Client: The target is a bacterial GYD domain-containing protein.

Its sequence is: MATYTLLTHLTPDAVKSPTDMIRLEQAVADRIRKDCPEVRWLSSYAILGPCDYLDLFEAPDEMAAAKVAAIVRSFGHARTETWTAVPWERFKLVVATAA

The starting minibinder is: SEEERAEEMFRILEEVLRERGIEYDRLSERSVMARFRTSRGNETRLLISVRNEEMPNLLIIAKARFEDRGEVAFVIASIGLEVTRRFEEAN

Consultant: All the structures and binding effects discussed here are predicted, not measured.

Client: The first candidate gives the binder leucine in place of Ala62, glycine in place of Phe66 and phenylalanine in place of Glu71. How does it fare?

Consultant: It is expected to be a far weaker binder. In the starting design, Ala62 in strand 4 makes a backbone hydrogen bond with target Ala46. In helix 2, Phe66 rests against target Ala29, Ile32 and Trp41, and Glu71 against target Ile22. The candidate has no reliable placement. Glycine removes a large hydrophobic ring and may loosen the helix, but any of the swaps could be responsible.

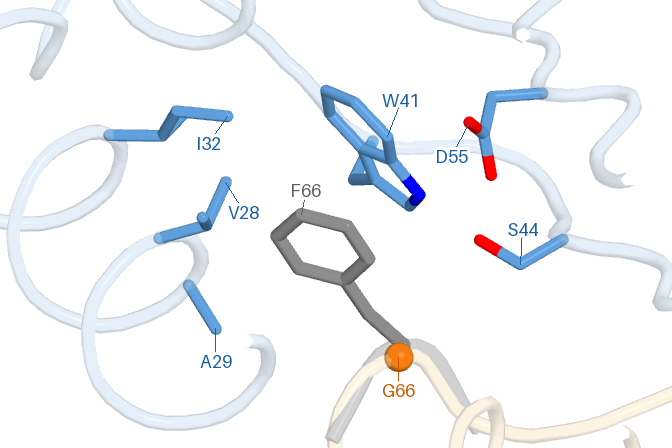
Glycine in place of Phe66, overlaid on the earlier pose near target Ala29, Ile32 and Trp41, with the old side chain gray, the new residue orange and the target's residues blue. Here and below, any dashes link polar atoms that lie close in one sampled model; a bond that most other predictions lack is treated as absent in the text.

Client: What about aspartate in place of Glu71, alone?

Consultant: The calculation strongly disfavors it. Glu71 lies against target Ile22, and with aspartate the binding arrangement becomes uncertain. The charge is unchanged, so the cost may come from aspartate's shorter reach or its poorer fit in a helix.

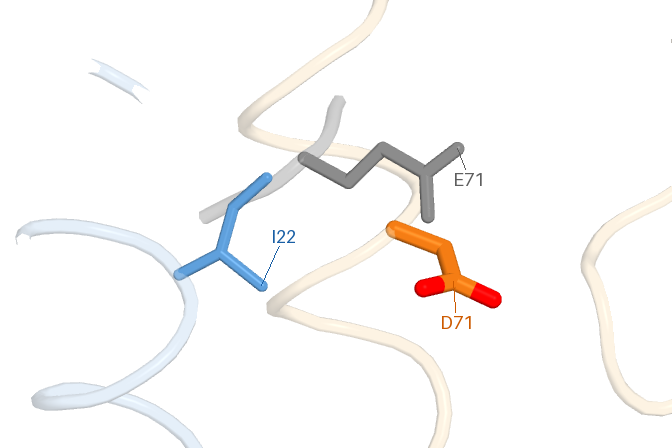
Aspartate in place of Glu71, beside target Ile22.

Client: And phenylalanine in place of Ile60?

Consultant: That swap is expected to hurt badly. Ile60, in strand 4, holds target Leu48 through both a backbone hydrogen bond and side-chain packing. No dependable complex emerges with phenylalanine. Both residues are hydrophobic, which suggests that shape matters: a ring may be too bulky where the strands meet.

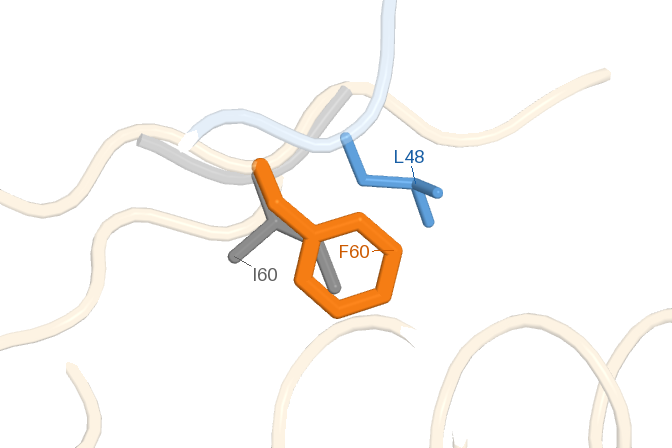
Phenylalanine in place of Ile60, overlaid on the earlier pose beside target Leu48.

Client: Suppose we have valine in place of Leu59, valine in place of Lys63 and threonine in place of Phe74?

Consultant: A much weaker binder is expected. In strand 4, Leu59 only grazes the target from Ile47 to Pro50, while Lys63 lies along target Tyr45. Phe74, in helix 2, covers target Val15, Ser17, Pro18 and Met21. Smaller side chains could give up that packing, but the new contacts are unresolved and the effects cannot be separated.

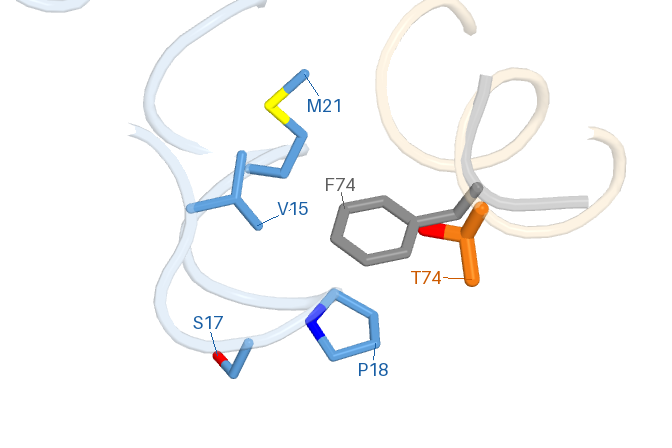
Threonine in place of Phe74, overlaid on the earlier pose near target Val15, Ser17, Pro18 and Met21.

Client: How does leucine in place of Lys63 do?

Consultant: It is heavily disfavored. Lysine's long, flexible chain lies against target Tyr45, whereas the leucine candidate cannot be placed with confidence. A branched, uncharged side chain may be a poor substitute beside that aromatic ring.

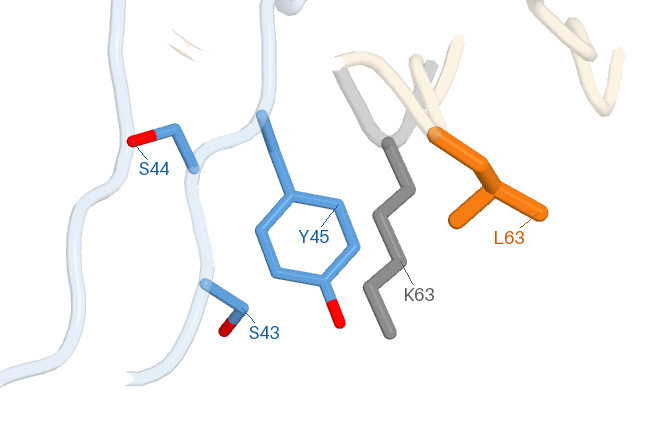
Leucine in place of Lys63, overlaid on the earlier pose near target Ser43, Ser44 and Tyr45.

Client: Take alanine in place of Leu58, methionine in place of Glu67 and tyrosine in place of Arg69.

Consultant: Together they are expected to hurt greatly. Leu58, in strand 4, touches target Leu48. In helix 2, Glu67 just brushes target Gln26 and Arg33, while Arg69 forms salt bridges with target Glu25 and Asp55 and leans on Tyr53. Tyrosine cannot make those charge pairs. That is a plausible cause, though the swaps come together and yield no trustworthy structure of the complex.

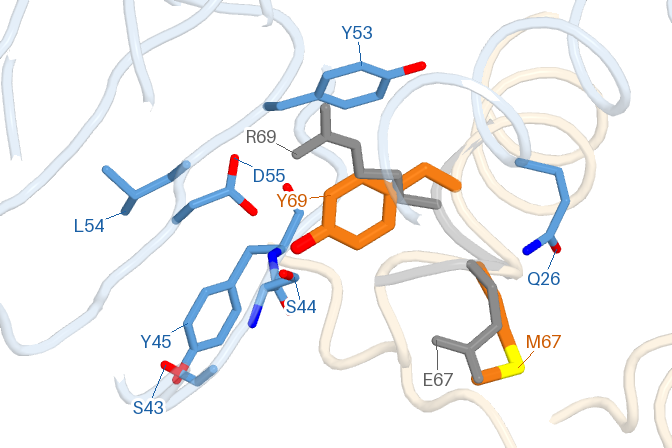
Tyrosine in place of Arg69 and methionine in place of Glu67, overlaid on the earlier pose near target Gln26, Tyr53 and Asp55.

Client: What of arginine in place of Ala62, glutamate in place of Arg69 and leucine in place of Glu71?

Consultant: This candidate is expected to bind far more weakly. The original residues meet the target at the Ala46 backbone, the Glu25 and Asp55 pair, and Ile22, respectively; where their replacements sit is unclear. Glutamate would bring a negative charge toward the target's acids, and arginine might crowd the paired strands, but neither effect is isolated.

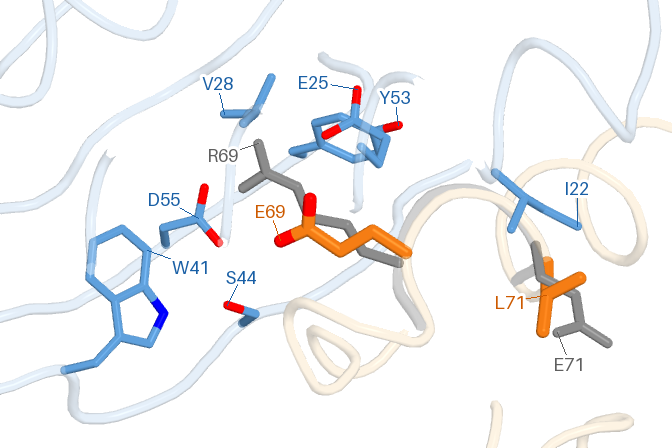
Glutamate in place of Arg69 and leucine in place of Glu71, overlaid on the earlier pose near target Ile22, Glu25 and Asp55.

Client: What does tyrosine in place of Phe74 do?

Consultant: Predicted binding is about the same, so the starting design remains the incumbent, the best so far. Tyrosine keeps the contacts with target Ser17 and Pro18, though not those with Val15 and Met21. This patch seems to accept either aromatic ring.

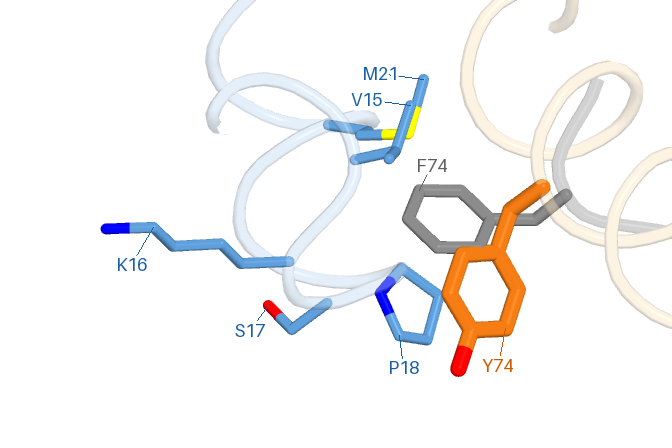
Tyrosine in place of Phe74, near target Val15, Ser17, Pro18 and Met21.

Client: And aspartate in place of Lys63?

Consultant: The calculation disfavors it. The packing against target Tyr45 gives way to an uncertain arrangement. With both a hydrophobic and an acidic replacement faring poorly, lysine's length, its positive charge or both probably matter.

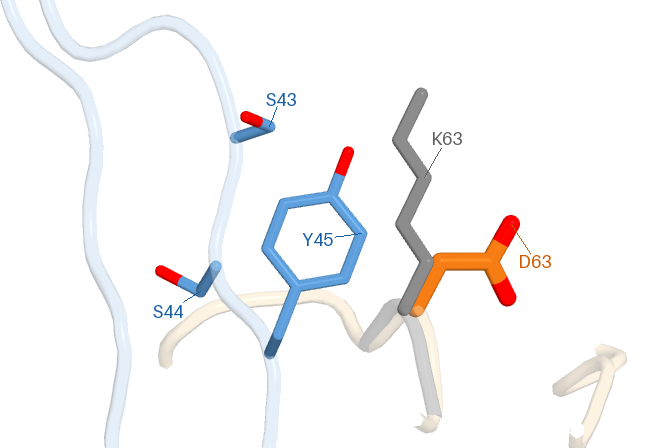
Aspartate in place of Lys63, near target Ser43, Ser44 and Tyr45.

Client: How about lysine in place of Ala77?

Consultant: This candidate is expected to be a stronger binder, and it becomes the incumbent. Ala77, in helix 2, has no consistent contact with the target. Lysine reaches target Val15 and forms a salt bridge with target Asp52. The gain likely comes from using both parts of the side chain, the hydrocarbon stem for packing and the charged tip for pairing.

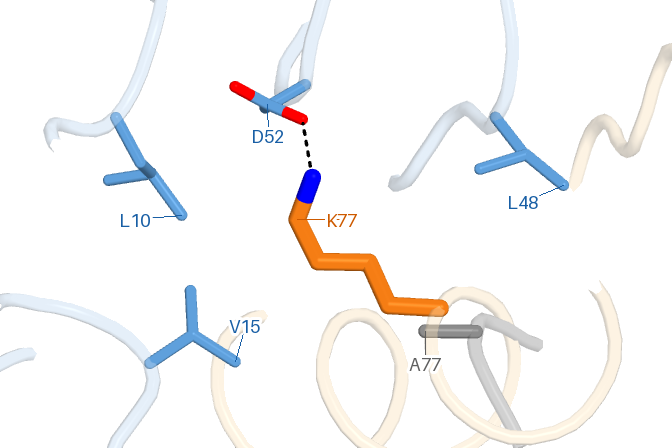
Lysine in place of Ala77, near target Val15 and Asp52.

Client: With Lys77 carried forward, what about valine in place of Phe66?

Consultant: That is expected to hurt. In the incumbent, Phe66 nestles among target Val28, Ala29 and Ile32 on a helix and Trp41 on a strand. Valine retains only Ala29 and Trp41, so it probably leaves this hydrophobic pocket underfilled.

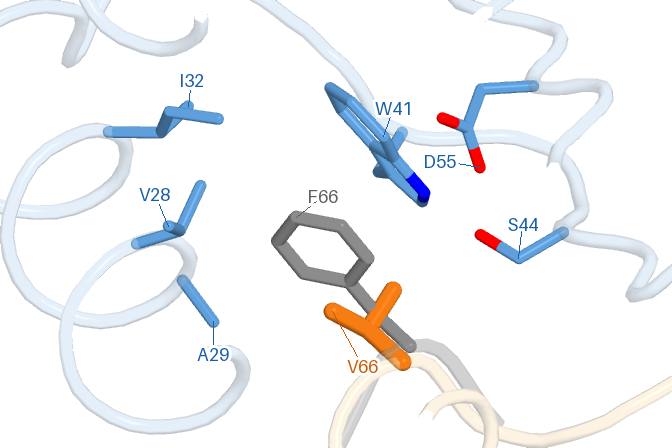
Valine in place of Phe66, near target Val28, Ala29, Ile32 and Trp41.

Client: Consider leucine in place of Ala73, leucine in place of Ile76 and aspartate in place of Gly80.

Consultant: The calculation rates this about level with the incumbent, which stays. All three lie in helix 2. Ala73 touches target Tyr53, and leucine adds target Leu10 and Asp52. Leu76 keeps isoleucine's contacts with target Ala46, Ile47 and Leu48, and Asp80 settles against Leu48, which glycine only skims. The contacts do not explain why the extra packing brings no gain.

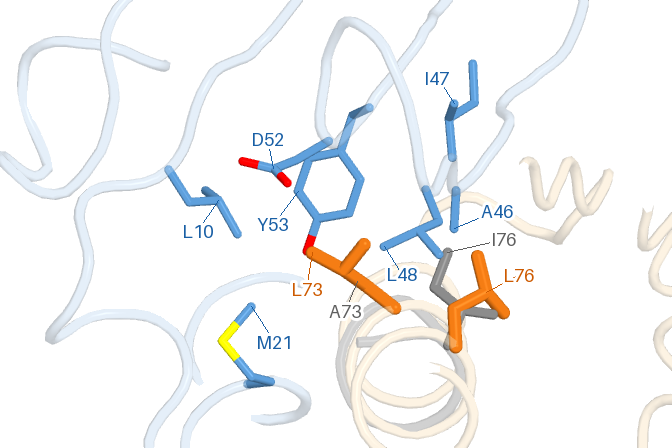
Leucine in place of both Ala73 and Ile76, near target Leu10, Ala46, Leu48 and Tyr53.

Client: What happens with tryptophan in place of Ile60?

Consultant: A far weaker binder is expected. The backbone bond and packing with target Leu48 can no longer be modelled reliably. This echoes phenylalanine and supports the inference that a large ring fits poorly here.

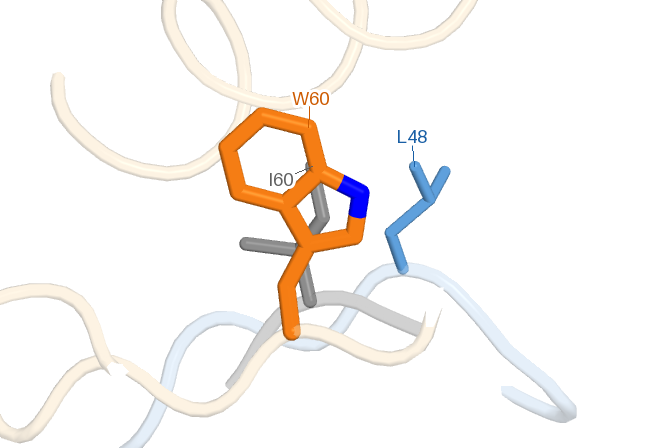
Tryptophan in place of Ile60, beside target Leu48.

Client: And proline in place of Glu23, aspartate in place of Glu67 and tyrosine in place of Phe74?

Consultant: Little change is expected, and the swaps are not kept. Binder position 23, in a loop, has no lasting target contact either way. Glu67 forms a salt bridge with target Arg33 in the incumbent, and aspartate preserves it. Tyr74 stays on target Pro18 while trading Val15 and Ser17 for Met21. The swaps at the interface conserve their chemistry, which may explain the tie.

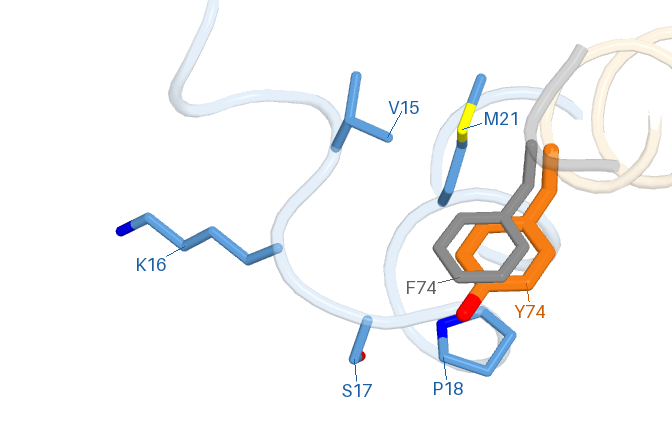
Tyrosine in place of Phe74, with target Val15, Ser17, Pro18 and Met21.

Client: What about methionine in place of Arg69?

Consultant: It is strongly disfavored. Methionine still touches target Tyr53 and picks up Ser44, Tyr45 and Ala46, but the salt bridges to target Glu25 and Asp55 disappear. Added packing apparently cannot replace a positive charge at this acidic site.

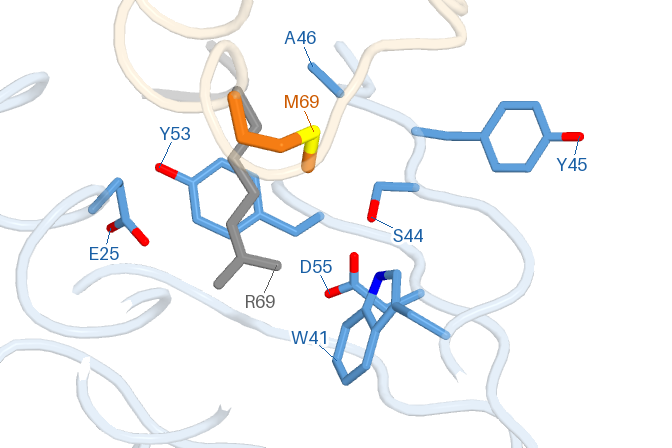
Methionine in place of Arg69, near target Glu25, Tyr45, Tyr53 and Asp55.

Client: And glutamine in place of Arg40?

Consultant: The swap is expected to be roughly neutral, and the incumbent stands. Arg40, in a binder loop, hydrogen-bonds to target Gln26, which glutamine hardly reaches. That bond seems to contribute little.

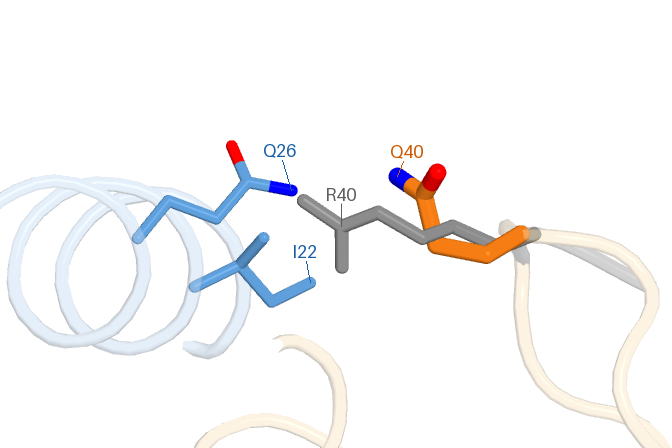
Glutamine in place of Arg40, near target Ile22 and Gln26.

Client: Suppose we have leucine in place of Glu67, leucine in place of Ala73 and tyrosine in place of Phe74?

Consultant: The calculation favors this candidate, and all three swaps join the incumbent. Leu67 gives up the salt bridge with target Arg33 and lies against target Gln26. Leu73 extends alanine's contact with target Tyr53 to Leu10, Ala46 and Asp52. Tyr74 covers target Val15, Ser17 and Pro18, as phenylalanine does. Broader packing along helix 2 is a reasonable explanation, but no single swap earns the credit: Tyr74 alone is neutral in the starting design, Leu73 also appears in a neutral combination, and Leu67 is not isolated.

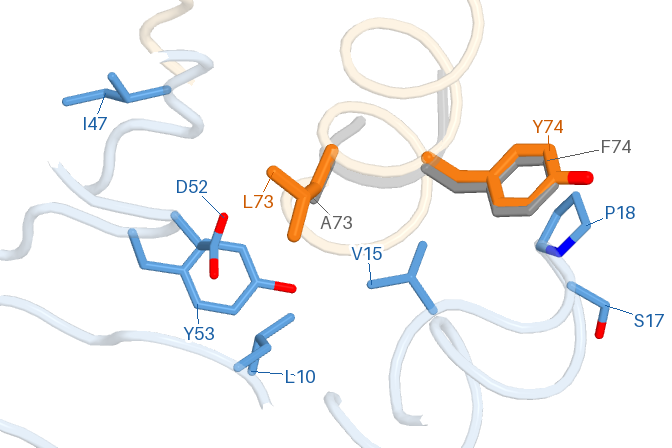
Leucine in place of Ala73 and tyrosine in place of Phe74, near target Leu10, Val15, Pro18 and Tyr53.

Client: What of valine in place of Leu58, serine in place of Ile60 and threonine in place of Arg69?

Consultant: These are expected to hurt severely. In the incumbent, Leu58 is only marginally in touch with target Leu48, Ile60 both bonds and packs with it, and Arg69 pairs with target Glu25 and Asp55. The candidate finds no convincing placement. Losing hydrophobic bulk at position 60 and charge at 69 could each contribute.

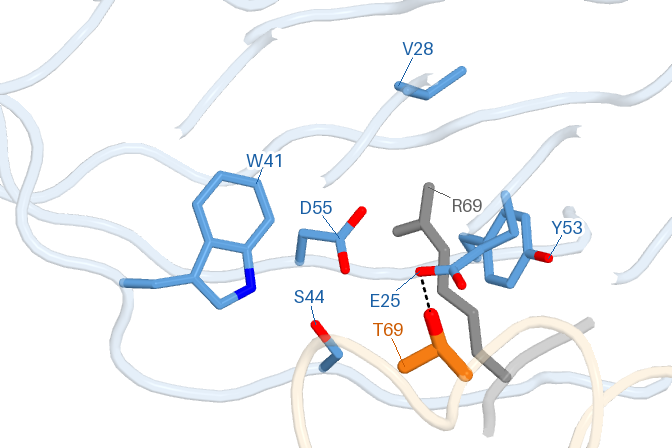
Threonine in place of Arg69, near target Glu25, Tyr53 and Asp55.

Client: How does lysine in place of Arg69 do?

Consultant: It is expected to bind about as well, so arginine stays. Lysine keeps the packing against target Glu25 and Tyr53 and the salt bridge with target Asp55, losing only the bridge to Glu25. Set beside methionine, this suggests that a positive charge on a long side chain is what counts.

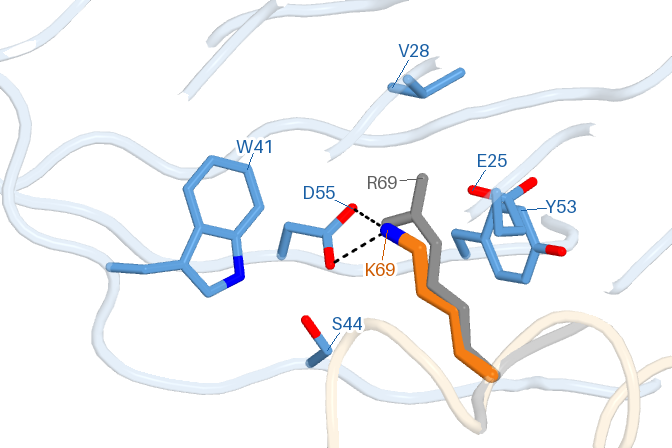
Lysine in place of Arg69, near target Glu25, Tyr53 and Asp55.

Client: Which design is best overall?

Consultant: The incumbent, with leucine in place of Glu67, leucine in place of Ala73, tyrosine in place of Phe74 and lysine in place of Ala77. It is expected to be a far stronger binder than the start, and its interface is predicted with confidence.

Its sequence is: SEEERAEEMFRILEEVLRERGIEYDRLSERSVMARFRTSRGNETRLLISVRNEEMPNLLIIAKARFLDRGEVLYVIKSIGLEVTRRFEEAN

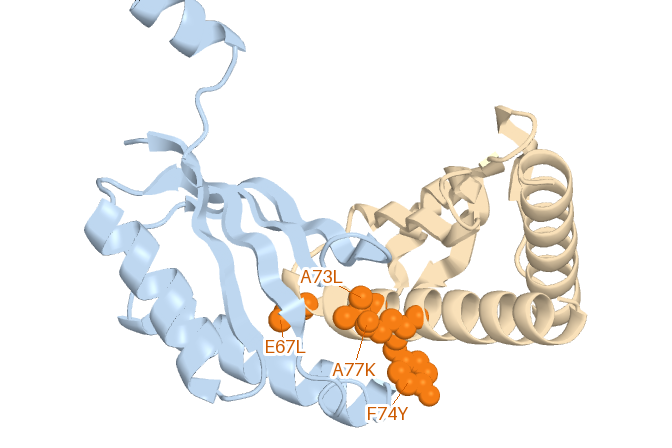
The whole final complex, with the target pale blue, the binder pale orange and the side chains that differ from the start as orange spheres.

Client: So what does this target want from a binder?

Consultant: The predictions favor a paired strand with a helix packed alongside. Binder Ile60, Ala62 and Ala64 make backbone hydrogen bonds with target Leu48, Ala46 and Ser44, respectively. Isoleucine is preferred at 60, as is lysine at 63 against target Tyr45.

On the helix, they favor a large hydrophobic ring at 66 for the pocket by target Trp41, and long, positive side chains facing the target's acids: arginine or lysine at 69 near Glu25 and Asp55, and lysine at 77 for Asp52. Glutamate suits 71, and either phenylalanine or tyrosine suits 74. Binder Val72 and Ile76 cover the target strand around Ala46, and leucines at 67 and 73 are favored in combination with Tyr74.

The swaps to avoid, by these predictions, are bulky aromatics at 60, leucine or aspartate at 63, a small side chain at 66, aspartate at 71 and anything that removes the positive charge at 69.